Interviewer: The target is pre-mRNA-processing factor 19 from Emiliania huxleyi: MKGHDGAVHRVRLHPRAAVAVSAGADASVRVWSTEERTETAKMALHAAAVTDVSIHPTGDYAVSASADGSWKVADLSSGGCVLSVEDAASLGSGGFSCSEIHPDGLILGTGTGTSAKVWDIKSRANVASFDVEQPVSCLSFSENGFYLATGGAEGALKLWDLRKLKNIHTIDVGAPVRSAAFDFSGQFLAAAAGTTSLYETKSWASLAQHKAAASGVSFGAAASLLAAAGPDGKLTLYGSA

The starting minibinder is: MKYKIYEIDLSDIAEIFDELAKENGGKVDHDKFYEALKKYFASQGVTNFDDFLFNVVMSKLFQM

Predicted starting complex, target first:
């Protein structure tokens, strides 16, 4: 992503078009043609680094979260901001560090300081907060939308039931958690930290661990592959033997 | 639990993208790129390449 004046914190692919959206330390959200690898738009939405971005399931909007303590919804066709939420408490804690849109497209999860917050996008309301012991660095919704996983500096994955608004389990990963992902069935949860690790979601048993520090993890179809993105342009794949 | 582990160098992926772009005036046809990646991953022992893995690769290629 050569158009950003600084680090790129997140890239998301559009669900249907040959388009990517990026969040940059230069406080911009940018849109790219994935066929040409060229920037097609710049949205100067924020006053500080954009730490995360998501594309709405419709493909019509991007949702950005920033160290300026705001999250915003931008219309991808016009490039215009259509919703803006400023959260003074989050700004006081250094702004948002991460965000993830819920599969239903109506709910946003954000991390700031030692808090994970859940927002109703349409009403702009903070509808739940989950407190942890050290800074939150990642969060992920299960594909069925009932669970939220949070990971952070304490080296734990915490699992939250969104219907009950309760912590239902905590996994000790043993190192600061950089990324977490559920597979589409919700039977498995993977984490990237000092290891790449895999857990079964009913028992929370550790199924595998591999010494590969990674910045991101994600599953392939039927959980037959787990992909872990590492430093130096490396991608590690884990397939069943 | 034992897993097969595959390490993929994204620079190889970038070369495939660049070669296809040269053949098509700087623009890459995603269907052709998908098929080229499928062959590349098969040569690395990965036989279950799908849309998901394609999207992971595309996302990481664009972060480079």
């Amino acid at each position: 992503m050569k158009g950003h004046d600084g680090a790129v914190h997140r890239v998301r692919l559009h669900p249907r078009a040959a388009v990517a959206v990026s969040a940059g330390a230069d406080a911009s959200v940018r849109v790219w043609s994935t066929e040409e690898r060229t920037e097609t738009a710049k949205m100067a939405l924020h006053a500080a680094a954009v730490t995360d971005v998501s594309i709405h399931p419709t493909g019509d909007y991007a949702v950005s979260a920033s160290a300026d303590g705001s999250w915003k919804v931008a219309d991808l066709s016009s490039g215009g901001c259509v919703l803006s939420v400023e959260d003074a408490a989050s700004l006081g804690s250094g702004g948002f560090s991460c965000s993830e849109i819920h599969p239903d497209g109506l709910i946003l999860g954000t991390g700031t300081g030692t808090s994970a917050k859940v927002w109703d996008i349409k009403s702009r309301a903070n509808v739940a907060s989950f407190d942890v012991e050290q800074p939150v660095s990642c969060l992920s919704f299960s594909e069925n939308g009932f669970y939220l996983a949070t990971g952070g500096a304490e080296g734990a994955l915490k699992l939250w039931d969104l219907r009950k608004l309760k912590n239902i389990h905590t996994i000790d990963v043993g190192a600061p958690v950089r990324s977490a992902a559920f597979d589409f069935s919700g039977q498995f949860l993977a984490a990237a930290a000092g290891t790449t690790s895999l857990y079964e979601t009913k028992s929370w048993a550790s199924l595998a661990q591999h010494k590969a520090a990674a910045s991101g993890v994600s599953f392939g179809a039927a959980a037959s592959l787990l992909a872990a993105a590492g430093p130096d342009g490396k991608l590690t794949l884990y397939g069943s033997a | 639990m034992k897993y097969k582990i595959y390490e993929i160098d994204l620079s190889d992926i970038a070369e495939i993208f660049d070669e296809l772009a040269k053949e098509n005036g700087g623009k890459v046809d995603h269907d052709k790129f998908y098929e080229a990646l499928k062959k590349y991953f098969a040569s690395q022992g990965v036989t279950n390449f799908d849309d998901f893995l394609f999207n992971v690769v595309m996302s990481k290629l664009f972060q480079m």

Every structure and outcome here is predicted, not measured.

The binder's Phe62 rests against target Met1, Ser33, Thr34 and Arg37. What does F62E do to the strength of the complex?

Designer: Nothing notable is predicted, so the starting design remains our reference. Glutamate loses the Ser33 and Arg37 contacts but gains a backbone hydrogen bond with target Met1, which may compensate.

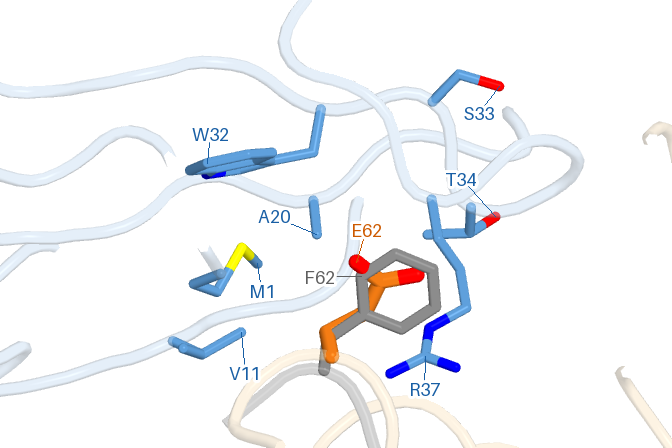
F62E near target Met1, Thr34 and Arg37, with the old side chain gray, the new one orange and target residues blue. Only one of the repeated predictions is pictured each time, with dashes for its possible hydrogen bonds; the description keeps to bonds found in a majority of the models.

Interviewer: The binder's Leu10 touches target Gly233 and bonds to its backbone, Val46 touches target Leu237, and Asp50 has no steady partner. Is the L10H, V46F, D50V mutant an improvement?

Designer: No, it's a predicted step backward, with no reliable placement on the target. Polar histidine or bulky phenylalanine may fit poorly where aliphatic side chains sat.

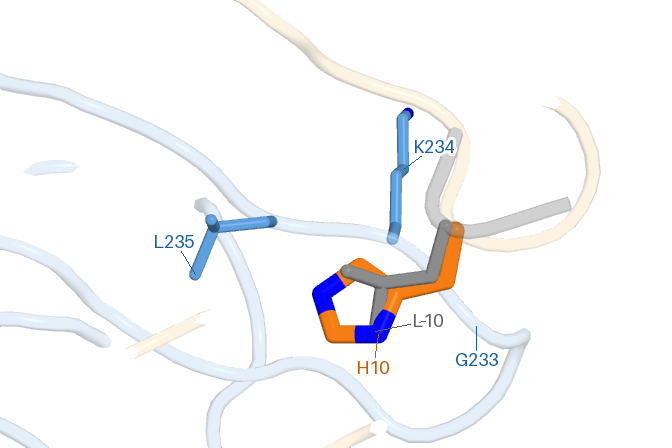
L10H beside target Gly233, Lys234 and Leu235.

Interviewer: Back to the binder's Phe62, against target Met1, Ser33, Thr34 and Arg37. What would you anticipate from F62M?

Designer: An improvement in predicted binding, making this the reference. Methionine trades target Ser33 for Trp32, keeps the other contacts and bonds to the backbone of target Met1. Glutamate makes that bond without benefit, so flexible, nonpolar packing is the likelier explanation.

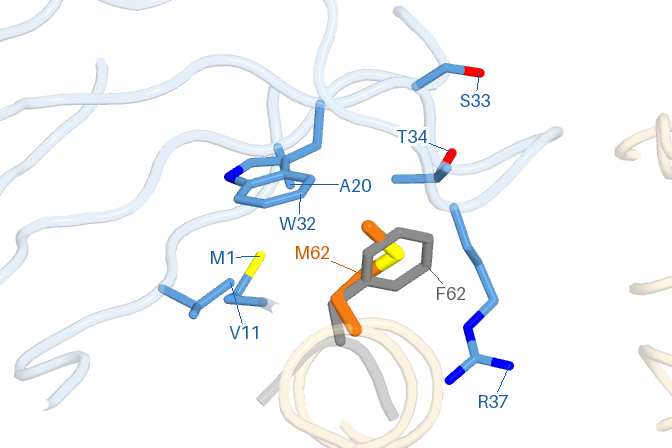
F62M among target Met1, Trp32, Thr34 and Arg37.

Interviewer: The binder's Val28 shares a backbone hydrogen bond with target Glu35, while Asn48 bonds to target Ser224 and touches Leu225. What do V28K and N48W do to the complex?

Designer: They weaken it greatly in the prediction, leaving no trustworthy bound arrangement. Both lie in loops that may not accommodate larger side chains.

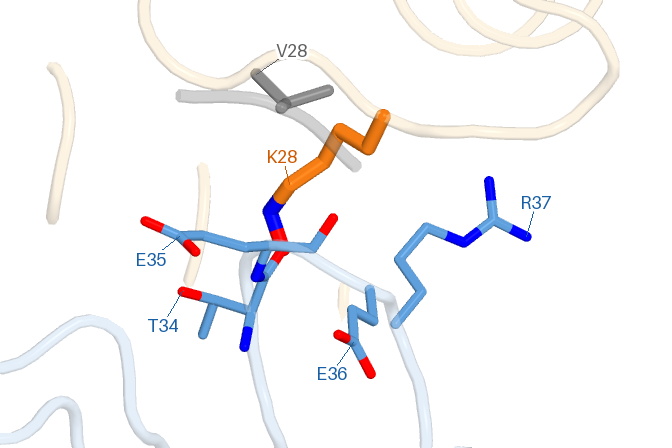
V28K beside target Thr34, Glu35 and Glu36.

Interviewer: In the binder's strand, Ile5 touches target His210 and Tyr238, and Glu7 grazes target Leu235 and Thr236. Its first helix brushes target Arg37 through Asp18. Do I5N, E7P and D18E improve on the reference?

Designer: No, the mutant is predicted to be on par. Asn5 loses target His210, while the longer Glu18 forms a salt bridge with target Arg37, and some packing appears elsewhere. Gains and losses may cancel.

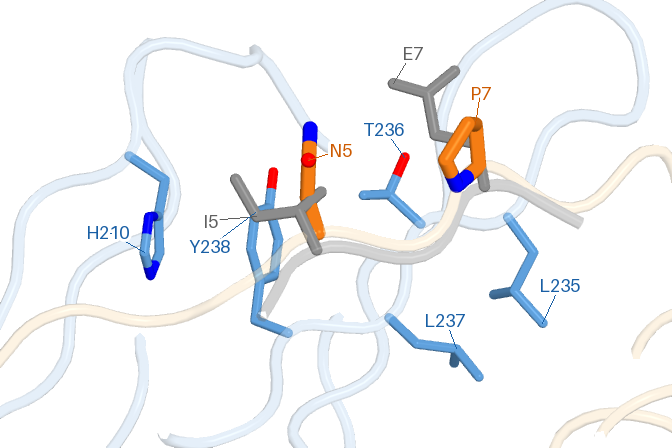
I5N and E7P near target His210, Leu235 and Tyr238.

Interviewer: The binder's Ile8 bonds to the target backbone at Leu235 and touches Leu237, Gly26 skims target Glu35 and Glu36, and Met62 sits by target Met1 and Trp32. What would you expect from I8L, G26Y and M62E?

Designer: A steep predicted decline, without a dependable model of the complex. Glutamate presumably gives up methionine's advantage, but it matches phenylalanine on its own, so the other mutations probably contribute. Replacing glycine could strain the loop.

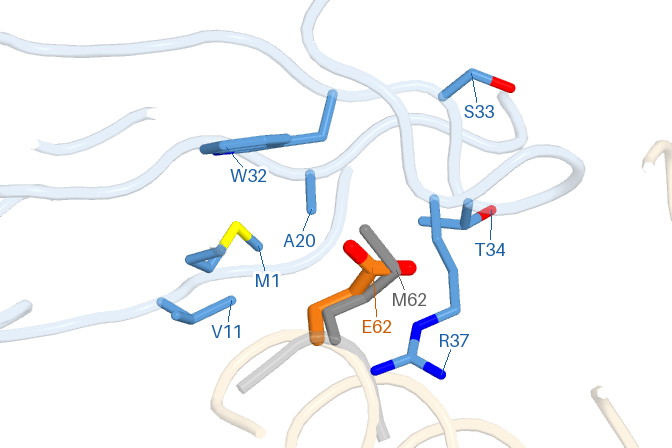
M62E among target Met1, Trp32 and Thr34.

Interviewer: The binder's Ile5 meets target His210 and Tyr238, Asp50 just reaches target Ala221, and Gln63 touches target Val11. What do I5S, D50A and Q63F do to binding?

Designer: Little, by prediction. Phe63 adds target Val8, but Ser5 loses target His210 and Met62 loses its backbone bond. Even with gains at binder Asp18 and His30, it looks like an even trade.

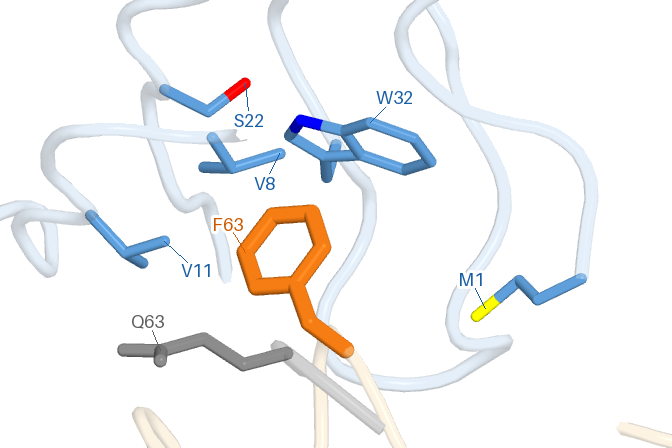
Q63F near target Val8 and Val11.

Interviewer: In the binder's third helix, Met58 lies against target Leu13 and Thr34, and Met62 against target Met1, Trp32, Thr34 and Arg37. Is M58F with M62I an improvement?

Designer: No, it's a large predicted step backward, and the new contacts are uncertain. A rigid ring and a branched side chain may be unable to follow the surface as methionines do.

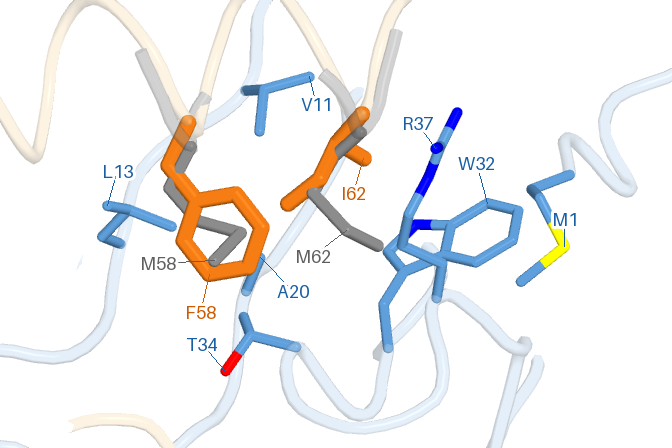
M58F and M62I near target Leu13, Trp32 and Thr34.

Interviewer: The binder's Tyr6 touches target Leu237 and pairs with its backbone. Its Phe17 and Leu61 both contact target Arg37, Leu61 also through a backbone hydrogen bond. What would you anticipate from Y6F, F17I and L61R?

Designer: A sharp decline in predicted binding, with no convincing bound structure. Arg61 could repel target Arg37, though its effect can't be separated from the others.

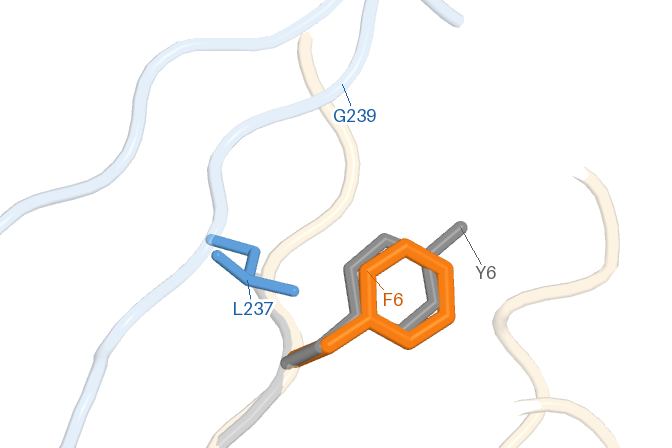
Y6F beside target Leu237 and Gly239.

Interviewer: The binder's Lys4 and Ile8 pair with the target backbone at Gly239 and Leu235, and its Met62 does so at Met1. What do K4S, I8V and M62H do to the complex?

Designer: They are predicted to weaken it severely. The binder's position is unresolved, but smaller strand residues and a more polar residue 62 might all cost packing.

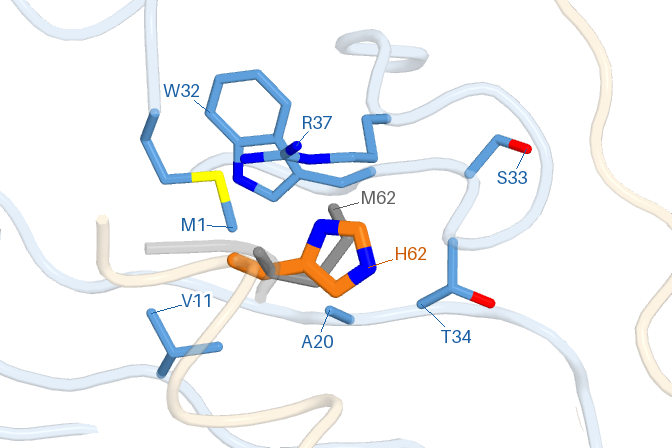
M62H among target Met1, Trp32 and Arg37.

Interviewer: The binder's Glu7 lightly contacts target Leu235 and Thr236, and Phe52, in the third helix, covers target Ser218, Phe219 and Gly220. Does E7Q with F52W beat the reference?

Designer: Yes, it's a predicted improvement, and both carry forward. Gln7 hydrogen-bonds to target Thr236. Trp52 keeps the old contacts, reaches target Leu225 and Ala227, and bonds to target Ser218 and the Phe219 backbone. Its larger ring and NH seem suited to this partly polar patch, although either mutation could supply the gain.

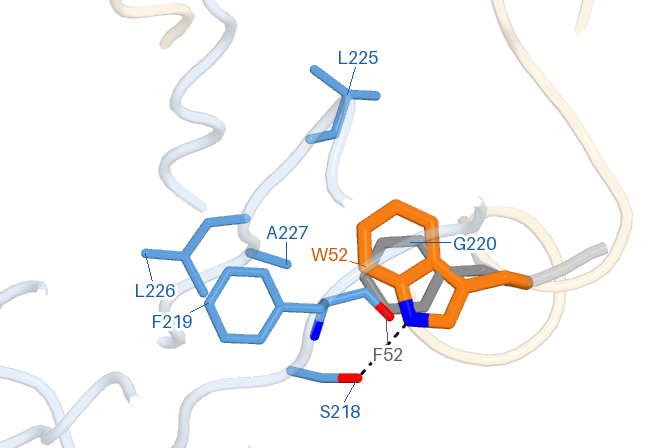
F52W near target Ser218, Phe219, Leu225 and Ala227.

Interviewer: With the binder's Trp52 on that patch and its Val28 bonded to the backbone of target Glu35, what would you expect from V28R and W52L?

Designer: A large predicted decline. Leu52 touches only target Phe184 and Gly220, and Arg28 bonds to the backbone of target Thr34 instead of Glu35. Losing the ring's interactions, the loop's original bond, or both could be responsible.

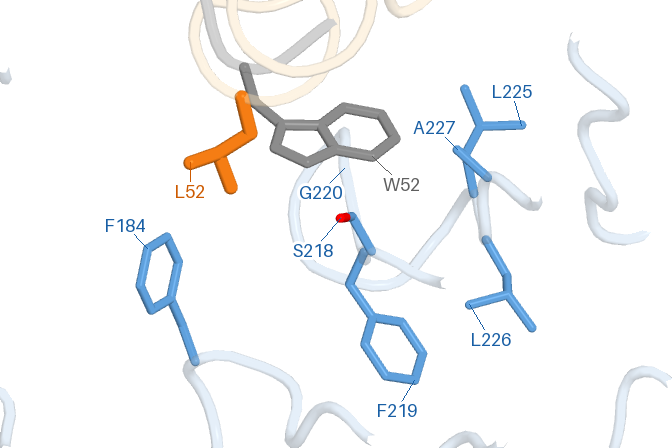
W52L near target Phe184, Ser218 and Gly220.

Interviewer: The binder's Ile5 leans on target His210 and Tyr238, and Leu53 on target Leu237. What do I5R and L53F do to binding?

Designer: They weaken it, according to the prediction. Arg5 exchanges target His210 for Thr236, while Phe53 gains no new partner. Other mutants lose His210 without a net penalty, so arginine's charge or phenylalanine's bulk may matter more, but the contacts don't settle it.

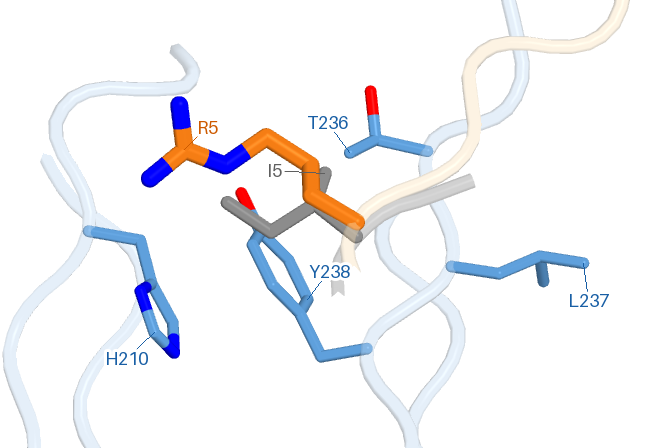
I5R near target His210, Thr236 and Tyr238.

Interviewer: The binder's Trp52 holds the patch around target Ser218, Lys60 touches target Ala229, and Met62 reaches target Trp32. Is the W52N, K60R, M62F mutant an improvement?

Designer: No, it's a major predicted setback. Asn52 only skims the surface and Phe62 misses target Trp32, while Arg60 retains target Ala229. Lost packing at binder positions 52 and 62 is the likely cause.

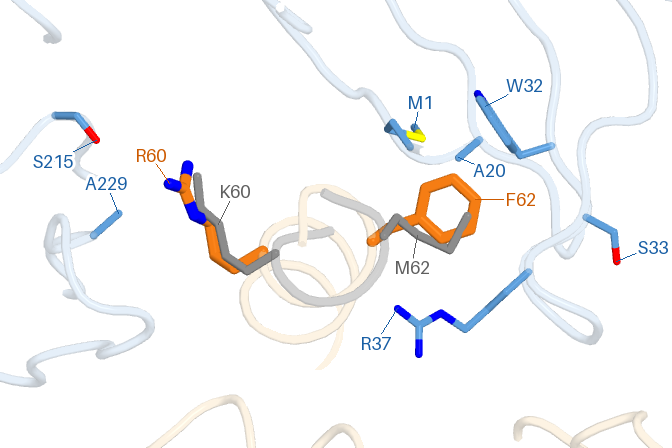
M62F and K60R near target Met1, Trp32, Arg37 and Ala229.

Interviewer: The binder's Phe17 lies against target Glu35, Glu36 and Arg37, His30 currently has no steady contact, and Ser59 touches target Leu13. What would you anticipate from F17Y, H30L and S59E?

Designer: Stronger predicted binding, so this becomes the reference. Tyr17 hydrogen-bonds to the target backbone from Thr34 to Arg37, plausibly through its added hydroxyl. Leu30, in the second helix, settles against target Ala18 and Glu35, and Glu59 adds target Val11. Any of the three may contribute.

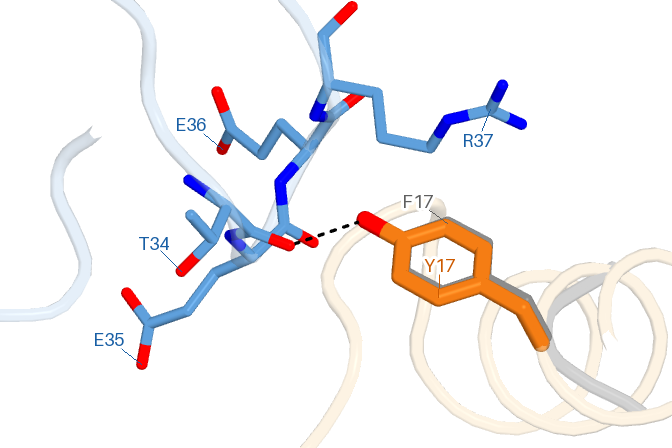
F17Y beside target Thr34, Glu35, Glu36 and Arg37.

Interviewer: The binder's Lys2 grazes target Ser240 and Ala241, Lys38 has no stable partner, and Lys60 meets target Ala229. What do K2S, K38E and K60Q do to the complex?

Designer: Nothing notable is predicted, and the reference stands. Ser2 still brushes target Ala241, Glu38 stays unengaged, and Gln60 keeps target Ala229. These positive charges appear dispensable.

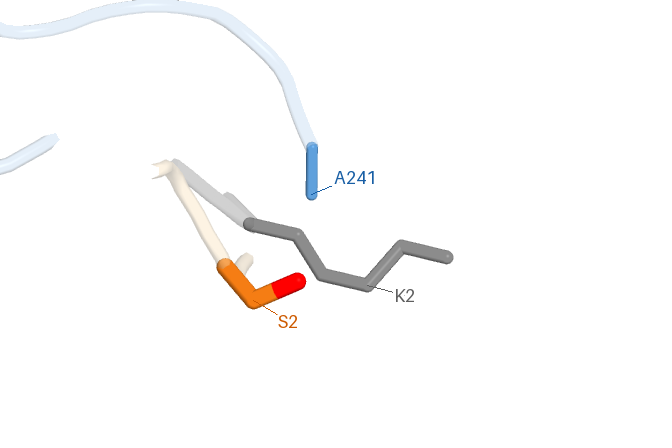
K2S beside target Ala241.

Interviewer: Which design comes out best overall?

Designer: The one carrying E7Q, F17Y, H30L, F52W, S59E and F62M. It has a confidently modelled interface and is predicted to bind far better than the start: MKYKIYQIDLSDIAEIYDELAKENGGKVDLDKFYEALKKYFASQGVTNFDDWLFNVVMEKLMQM

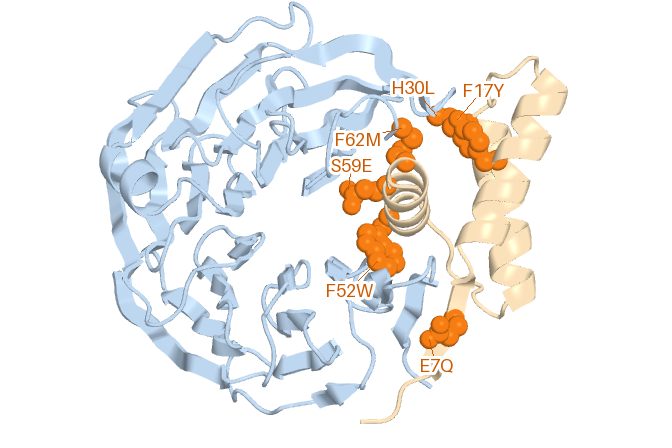
The final complex, with the target pale blue, the binder pale orange and the mutated side chains as orange spheres.

Interviewer: What does this target want from a binder?

Designer: The predictions favor a strand whose residues 4, 6 and 8 pair with the target backbone at Gly239, Leu237 and Leu235, plus a loop bonded through Val28 to target Glu35. On the binder's third helix, they favor a broad, hydrogen-bonding aromatic at 52 and a flexible, nonpolar methionine at 62, the only gain shown by a lone mutation. Hydrogen-bonding side chains at 7 and 17, leucine at 30 and the longer glutamate at 59 belong to favorable combinations.

Binder positions 2, 38 and 60 look tolerant. The predictions discourage shrinking residue 52, putting long, positive side chains at 28 or 61, and replacing Met62, though those warnings rest largely on mutants with several changes.